# Reading a minibinder's interface with a DUF3515 protein

The starting design is a 63-residue minibinder that lays a strand alongside a strand of its target, a DUF3515 domain-containing protein from Brachybacterium.

Target sequence: MRPAAASLAALAALACTSCATIQVPAGPDAADPACADVVRSAPRTLLDQSRHTTSSQGTLAWGSGDEAIVMRCGVTPPGPTSKMCTTLTDEHGREVDWIVEDDGSSDGVVRFTTYGRSPAIDLTVPREVAGDQPSAAALDLTEAVSGISASRNCLSVQDVQ

Starting binder: MDKYIPEEDSYYFEFILDSGKTIVFFFKKENVNSGWVAYDGGVTQEEKKDALKEAKEFLKKLQ

Computed backbone of the complex, before any changes:
């Protein structure tokens, strides 16, 4: 038996660590120039997670494995839906409206999709990295997202009154 | 009110204002006081309040 088999296994283990490239399907409008601007202006860290290489145009990821926060620019803008809309306002007064999909599980994900902006952006935030504050990830994207104008807005019914 | 669509878990209301701008309400059936409104830029708070009042009055008639 050759020590080369053990060396190949060690090289495969190193290749697996370099496979931190996260497989992310591109949105249908990922080639929109506004998505290049979003990718360029997005933060290098999100919830203390470092950015990593992704597989597709218009996408970014922070962290690794099943705990990665994933952004896709160029997804289909959401229409009317029963899903929650919330407005997040950063410390500079910039507002972004997000459609939020959250099943409430402690080991699931929360998905945020921009509302009223084209191209739209989604953000998948695992609870394992965000705990009780997944909206903090979406809030930290406010500067990058704000480069895309909003033609429509959403607001909770309670805030109308 | 210009359009009303009952869905499995929700109510959808659409209002087309004299300006041509739209207001869309989406209420959850399990809690009609929760939900959200989508609206075109330039729709005023007063216009949203008036549309909300009309939608809630319509829902009372269905119940």

The structures and binding changes described here are computed by a model, not measured.

Binder G35, V37, Y39 and G41 form backbone hydrogen bonds with target V157, L155, N153 and S151, respectively. Binder V24, F26 and W36 meet the target loop beginning at P80, and binder D40 makes a salt bridge with target R152. The binder's helix brings Q45, K49 and L52 against the target's C-terminal end.

Each variant is compared with its parent, the best design so far. Changes are always in the binder, and residues numbered 80 or above always belong to the target.

## 1. A38Y

Problem: A38, on the pairing strand, touches target Y115. What happens when it grows into tyrosine?

Solution: A38Y brings a large predicted gain and becomes the parent. The ring keeps Y115 and reaches target P80, T81, C85, I99 and C154, while the hydroxyl bonds to the backbone of T81 and K83. Binder W36 cedes some contacts, but tyrosine appears to fill a pocket that alanine leaves mostly empty.

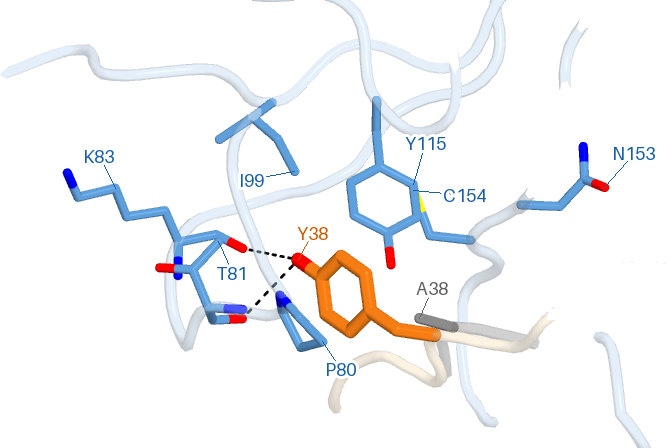
A38Y is shown with the old side chain in gray, the new in orange, and target residues, including T81, K83 and Y115, in blue. Dashes in these pictures mark polar contacts in a single prediction; a bond that most other predictions lack is treated as absent in the text.

## 2. F26N and Q45W

Problem: Can strand residue F26 become a small amide while helix residue Q45 becomes tryptophan?

Solution: The predicted loss is large. In the parent, F26 covers target P80, T81 and S82, and Q45 bonds to the backbone of V160. The variant cannot be placed reliably, so disruption of either interaction is only a plausible explanation.

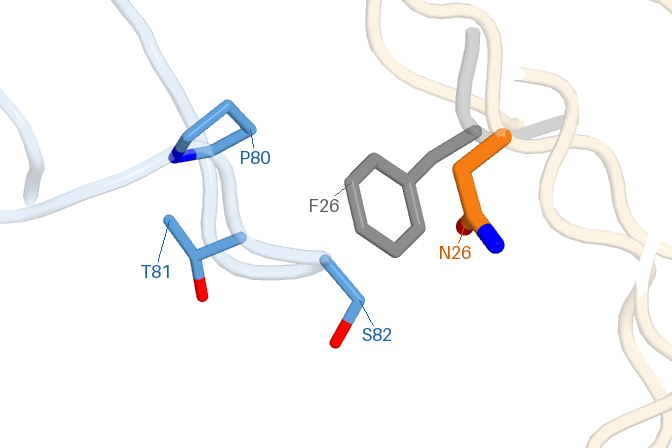
F26N appears near target P80, T81 and S82, with the variant laid onto the parent's pose.

## 3. F27I and Y39I

Problem: Isoleucine generally suits strands. How does it serve in place of F27 and Y39?

Solution: Together, the changes cause a large predicted loss. The parent's F27 touches target V157, and Y39 lies along N153, C154 and L155. Isoleucine may cover these surfaces poorly, but the variant's placement is too uncertain to tell.

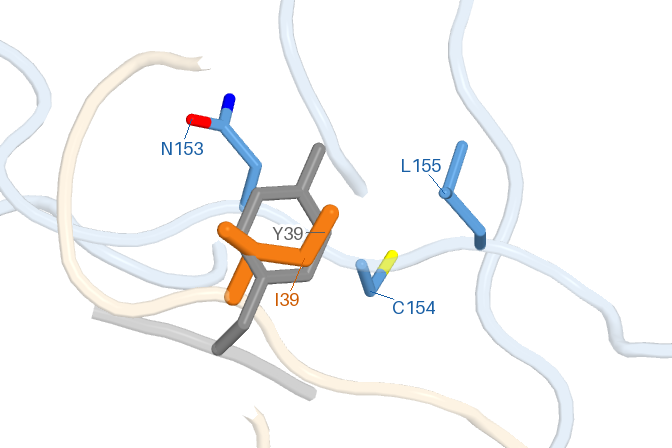
Y39I is shown with target N153, C154 and L155.

## 4. S10N and W36M

Problem: What follows from asparagine at strand position 10 and methionine at position 36 of the pairing strand?

Solution: A predicted gain follows, and both changes carry forward. W36 lay against target S82 through C85; M36 retains M84 and C85 and adds C154, L155 and S156. Its flexible chain may fit better between the target's loop and strand. N10 only grazes S82, though its contribution cannot be separated.

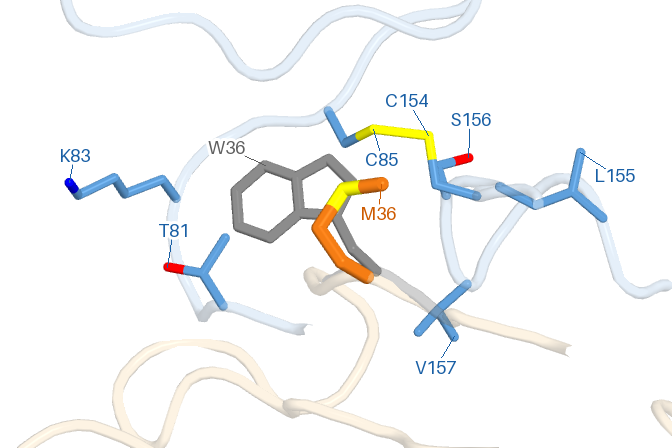
W36M is shown among target C85, C154, L155 and S156.

## 5. F27W and L52M

Problem: Suppose the strand's F27 grows to tryptophan and the helix's L52 becomes methionine. Which way does the prediction move?

Solution: It moves to a large loss. W27 still touches target V157, and M52 adds V157 to its contact with V160. However, binder Q45 loses its bonds to D159 and V160, and K49 leaves V160. The added bulk may unsettle the binder's helix.

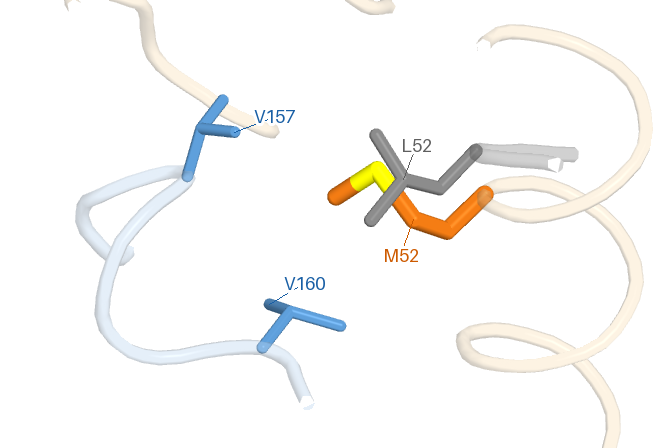
L52M appears beside target V157 and V160.

## 6. F26S

Problem: Binder F26 faces a partly polar target loop. How does serine fare there?

Solution: F26S alone produces a large predicted loss. Where phenylalanine rested on target P80, T81 and S82, serine merely brushes T81 and S82. This loop seems to favor a broad ring across its surface, despite its polar side chains.

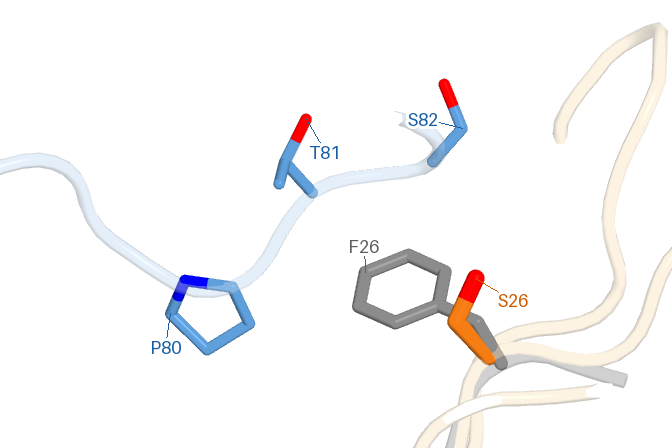
F26S is shown facing target P80, T81 and S82.

## 7. F26W and Q45H

Problem: What about a larger ring at position 26, together with histidine at helix position 45?

Solution: This too is a large predicted loss. W26 touches the same loop residues as F26. H45 keeps the bond to target V160 but lacks the one to D159, and binder K49 loses Q161. These modest differences do not readily explain the size of the loss.

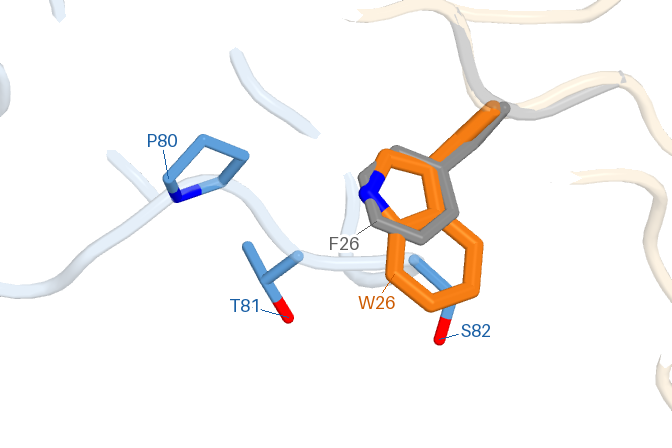
F26W is drawn with target P80, T81 and S82.

## 8. Y38F and K48L

Problem: What happens if Y38 sheds its hydroxyl and helix residue K48 becomes leucine?

Solution: Predicted binding is essentially unchanged, and the parent stays. F38 keeps the pocket contacts without the bonds to target T81 and K83. L48 only skims L155, where lysine rested, and V160. The ring probably supplies most of tyrosine's value, although the paired changes could offset each other.

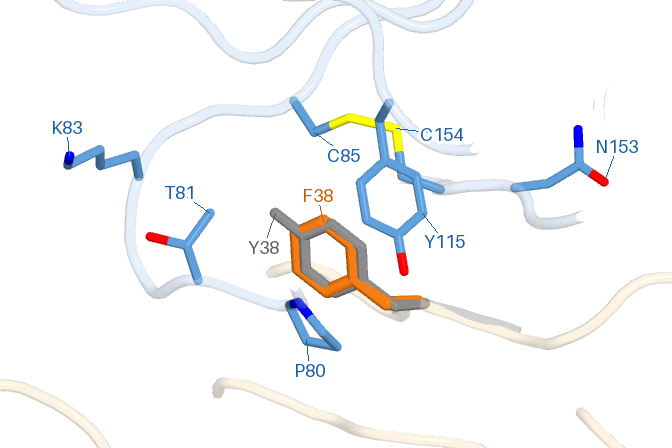
Y38F is shown among target P80, T81, K83, Y115 and C154.

## 9. M36Y and V37P

Problem: How does the pairing strand respond to tyrosine and proline side by side?

Solution: The pair incurs a large predicted loss, with no dependable placement. In the parent, M36 sits between target loop and strand, and V37 bonds to the backbone of L155. Proline lacks the amide hydrogen used in strand pairing, making it a likely cause, though Y36 may also fit poorly.

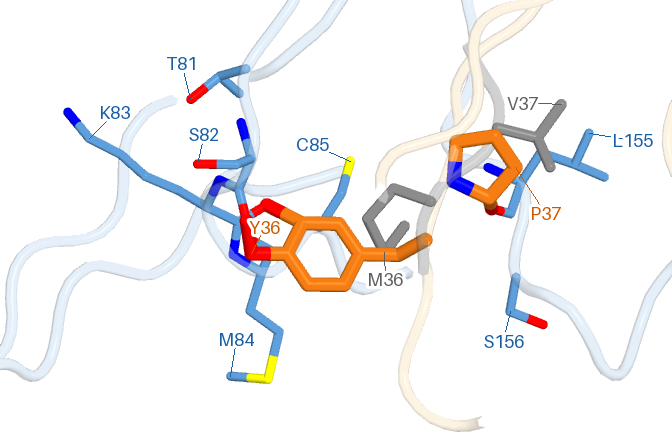
M36Y and V37P appear with target M84, C85, L155 and S156.

## 10. Y38S and Q45N

Problem: Serine keeps a hydroxyl at position 38, and asparagine keeps an amide at 45. Does shortening both matter?

Solution: Yes, the result is a predicted loss. S38 bonds to target Y115 and R152 but gives up T81, K83, C85 and C154. N45 no longer reaches the backbone of D159 and V160. The new polar contacts apparently fail to compensate.

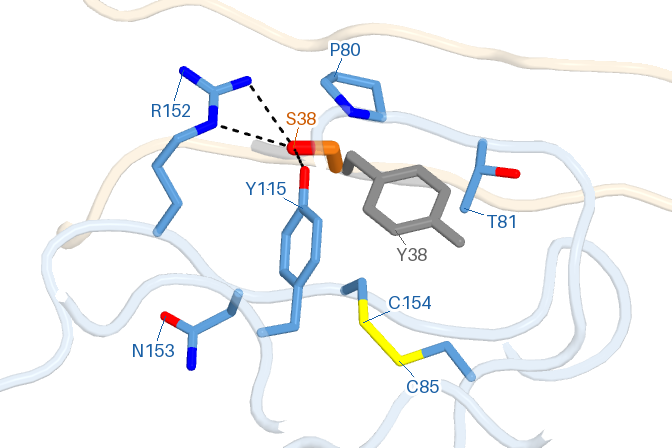
Y38S is drawn near target P80, Y115 and R152.

## 11. K48Y

Problem: Helix residue K48 leans on target L155. What does tyrosine do in its place?

Solution: A large predicted loss comes from K48Y alone. A rigid ring might not fit where flexible lysine does, but the model settles on no trustworthy arrangement, so contacts cannot establish the cause.

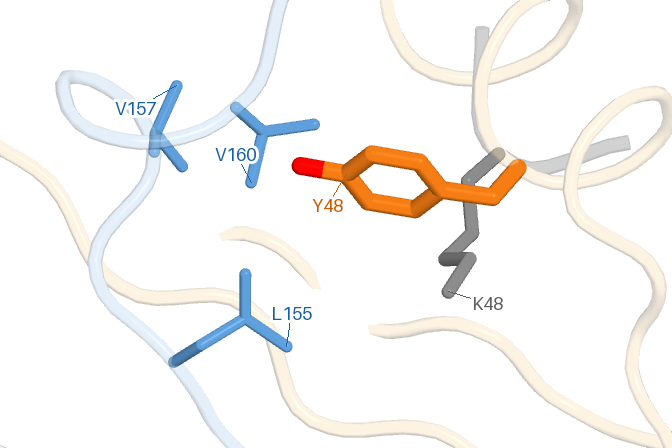
K48Y is shown with target L155, V157 and V160.

## 12. N33Y and Y38W

Problem: What comes of adding aromatic bulk at both loop position 33 and pocket position 38?

Solution: The variant shows a large predicted loss. The binder shifts, and neither new residue holds a consistent target contact, whereas Y38 filled the pocket and N33 lightly touched V157 and Q158. Tryptophan may be too large for the pocket, though it is not tested alone.

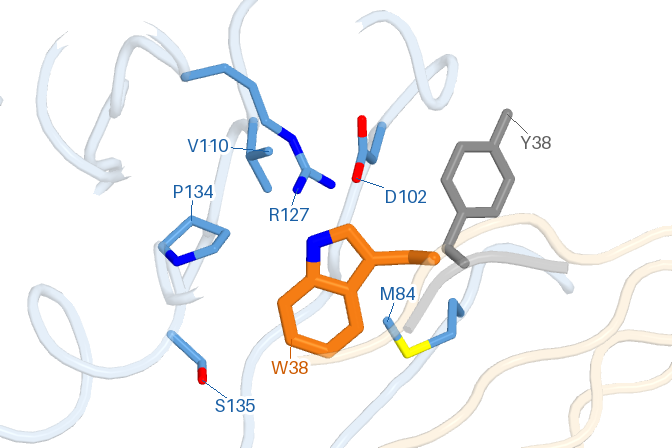
Y38W is shown with the old binder laid onto the new pose, along with target M84, D102, V110 and R127.

## 13. F26Q and K49A

Problem: How does the design fare with glutamine at strand position 26 and alanine at helix position 49?

Solution: It suffers a large predicted loss. Q26 retains target S82 but loses P80 and T81. A49 scarcely reaches V160, whereas lysine lay against V160 and Q161. Packing thins at both sites, and either could be responsible.

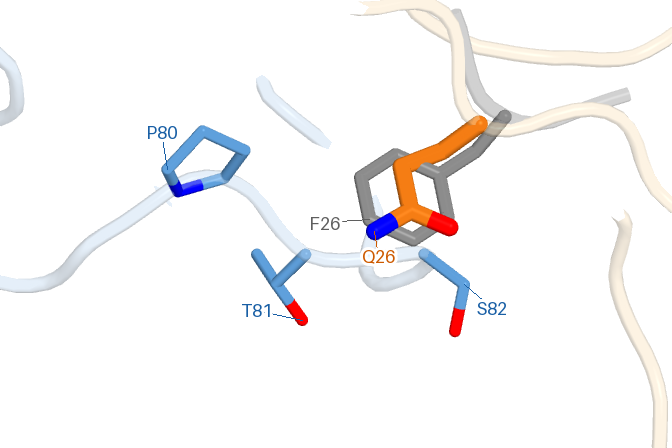
F26Q appears opposite target P80, T81 and S82.

## 14. F27L and G41I

Problem: What if F27 becomes leucine while G41, in the loop after the pairing strand, becomes isoleucine?

Solution: There is a predicted gain, and this variant becomes the parent. L27 preserves the contact with target V157. I41 keeps glycine's backbone bond to S151 and adds packing against A150, S151 and R152. That extra surface is a plausible source of the gain, although L27 may contribute.

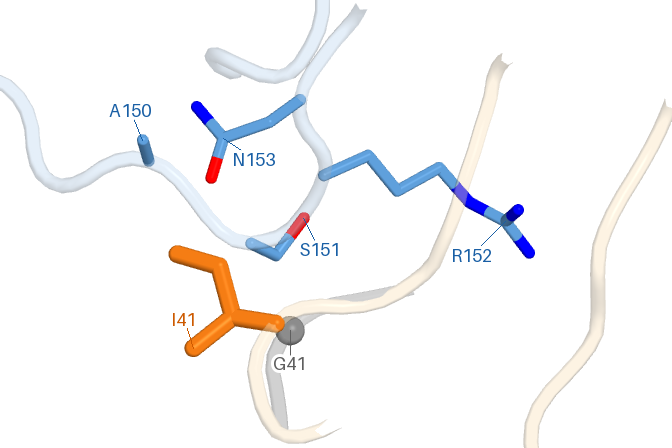
G41I is shown beside target A150, S151 and R152.

## 15. Y38Q and D40A

Problem: On the pairing strand, what is the effect of exchanging Y38 for glutamine and D40 for alanine?

Solution: The effect is a predicted loss. Q38 still bonds to target T81 and touches Y115 and C154, but loses P80, K83 and C85. A40 cannot form the salt bridge with R152. Both the missing ring and the missing charge may count.

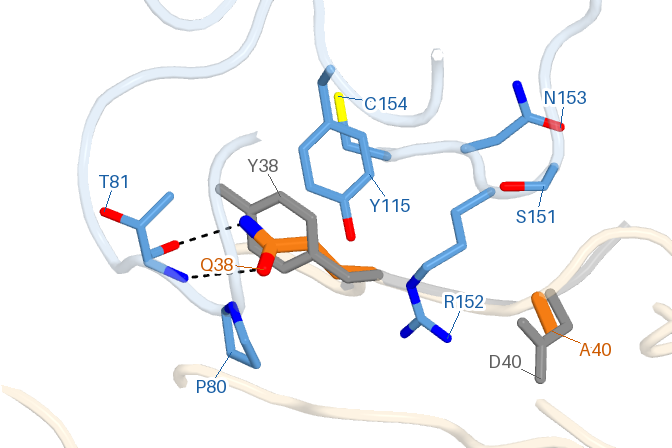
Y38Q and D40A appear with target T81, Y115, R152 and C154.

## 16. Y38S

Problem: How does serine at position 38 perform when Q45 is left intact?

Solution: By itself, Y38S gives a predicted loss. Serine again bonds to target Y115 and R152 while surrendering T81, K83, C85 and C154. This isolated change supports the inference that filling the pocket is worth more than those new hydrogen bonds.

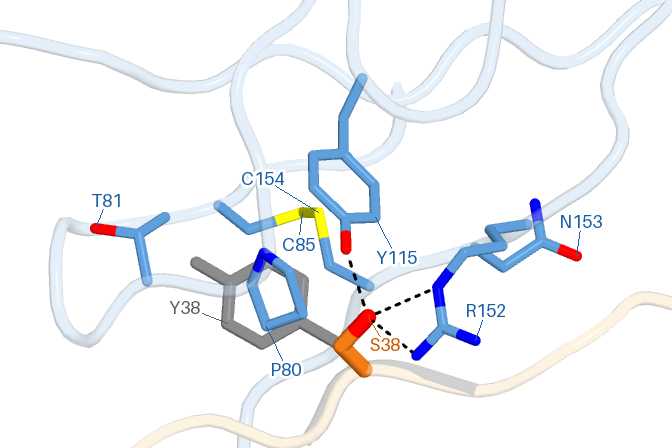
Y38S is shown among target P80, C85, Y115 and R152.

## What the predictions favor

Variant 14 ranks best overall, with a large predicted gain over the start. It carries S10N, F27L, W36M, A38Y and G41I.

Final binder: MDKYIPEEDNYYFEFILDSGKTIVFFLKKENVNSGMVYYDIGVTQEEKKDALKEAKEFLKKLQ

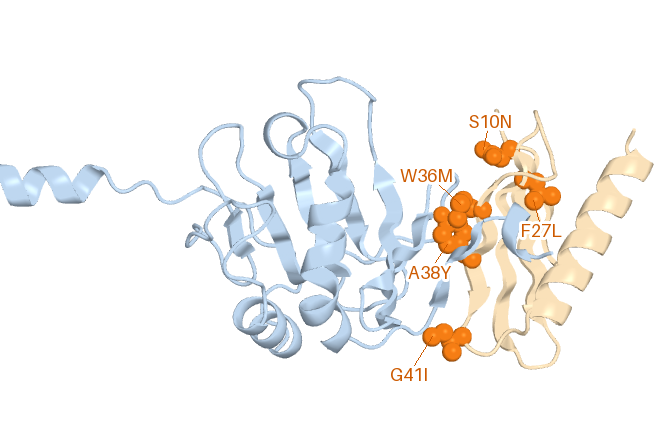
The whole final complex shows the target in pale blue, the binder in pale orange, and side chains that differ from the start as orange spheres.

The predictions favor a binder whose positions 35, 37, 39 and 41 pair with the target's backbone from V157 to S151. The clearest side-chain preferences are aromatic: tyrosine, or probably phenylalanine, at binder position 38 in the pocket by target Y115, and phenylalanine at 26 across target P80 to S82.

Paired changes give more tentative support to flexible methionine at binder position 36, leucine at 27 and isoleucine at 41. They also favor keeping D40 opposite target R152, and Q45, K49 and L52 against the target's C-terminal end.

The predictions argue against serine at binder position 26 or 38 and tyrosine at 48. With less certainty, they also disfavor amides at 26 or 38, proline in the pairing strand, and tryptophan at 26, 27 or 38.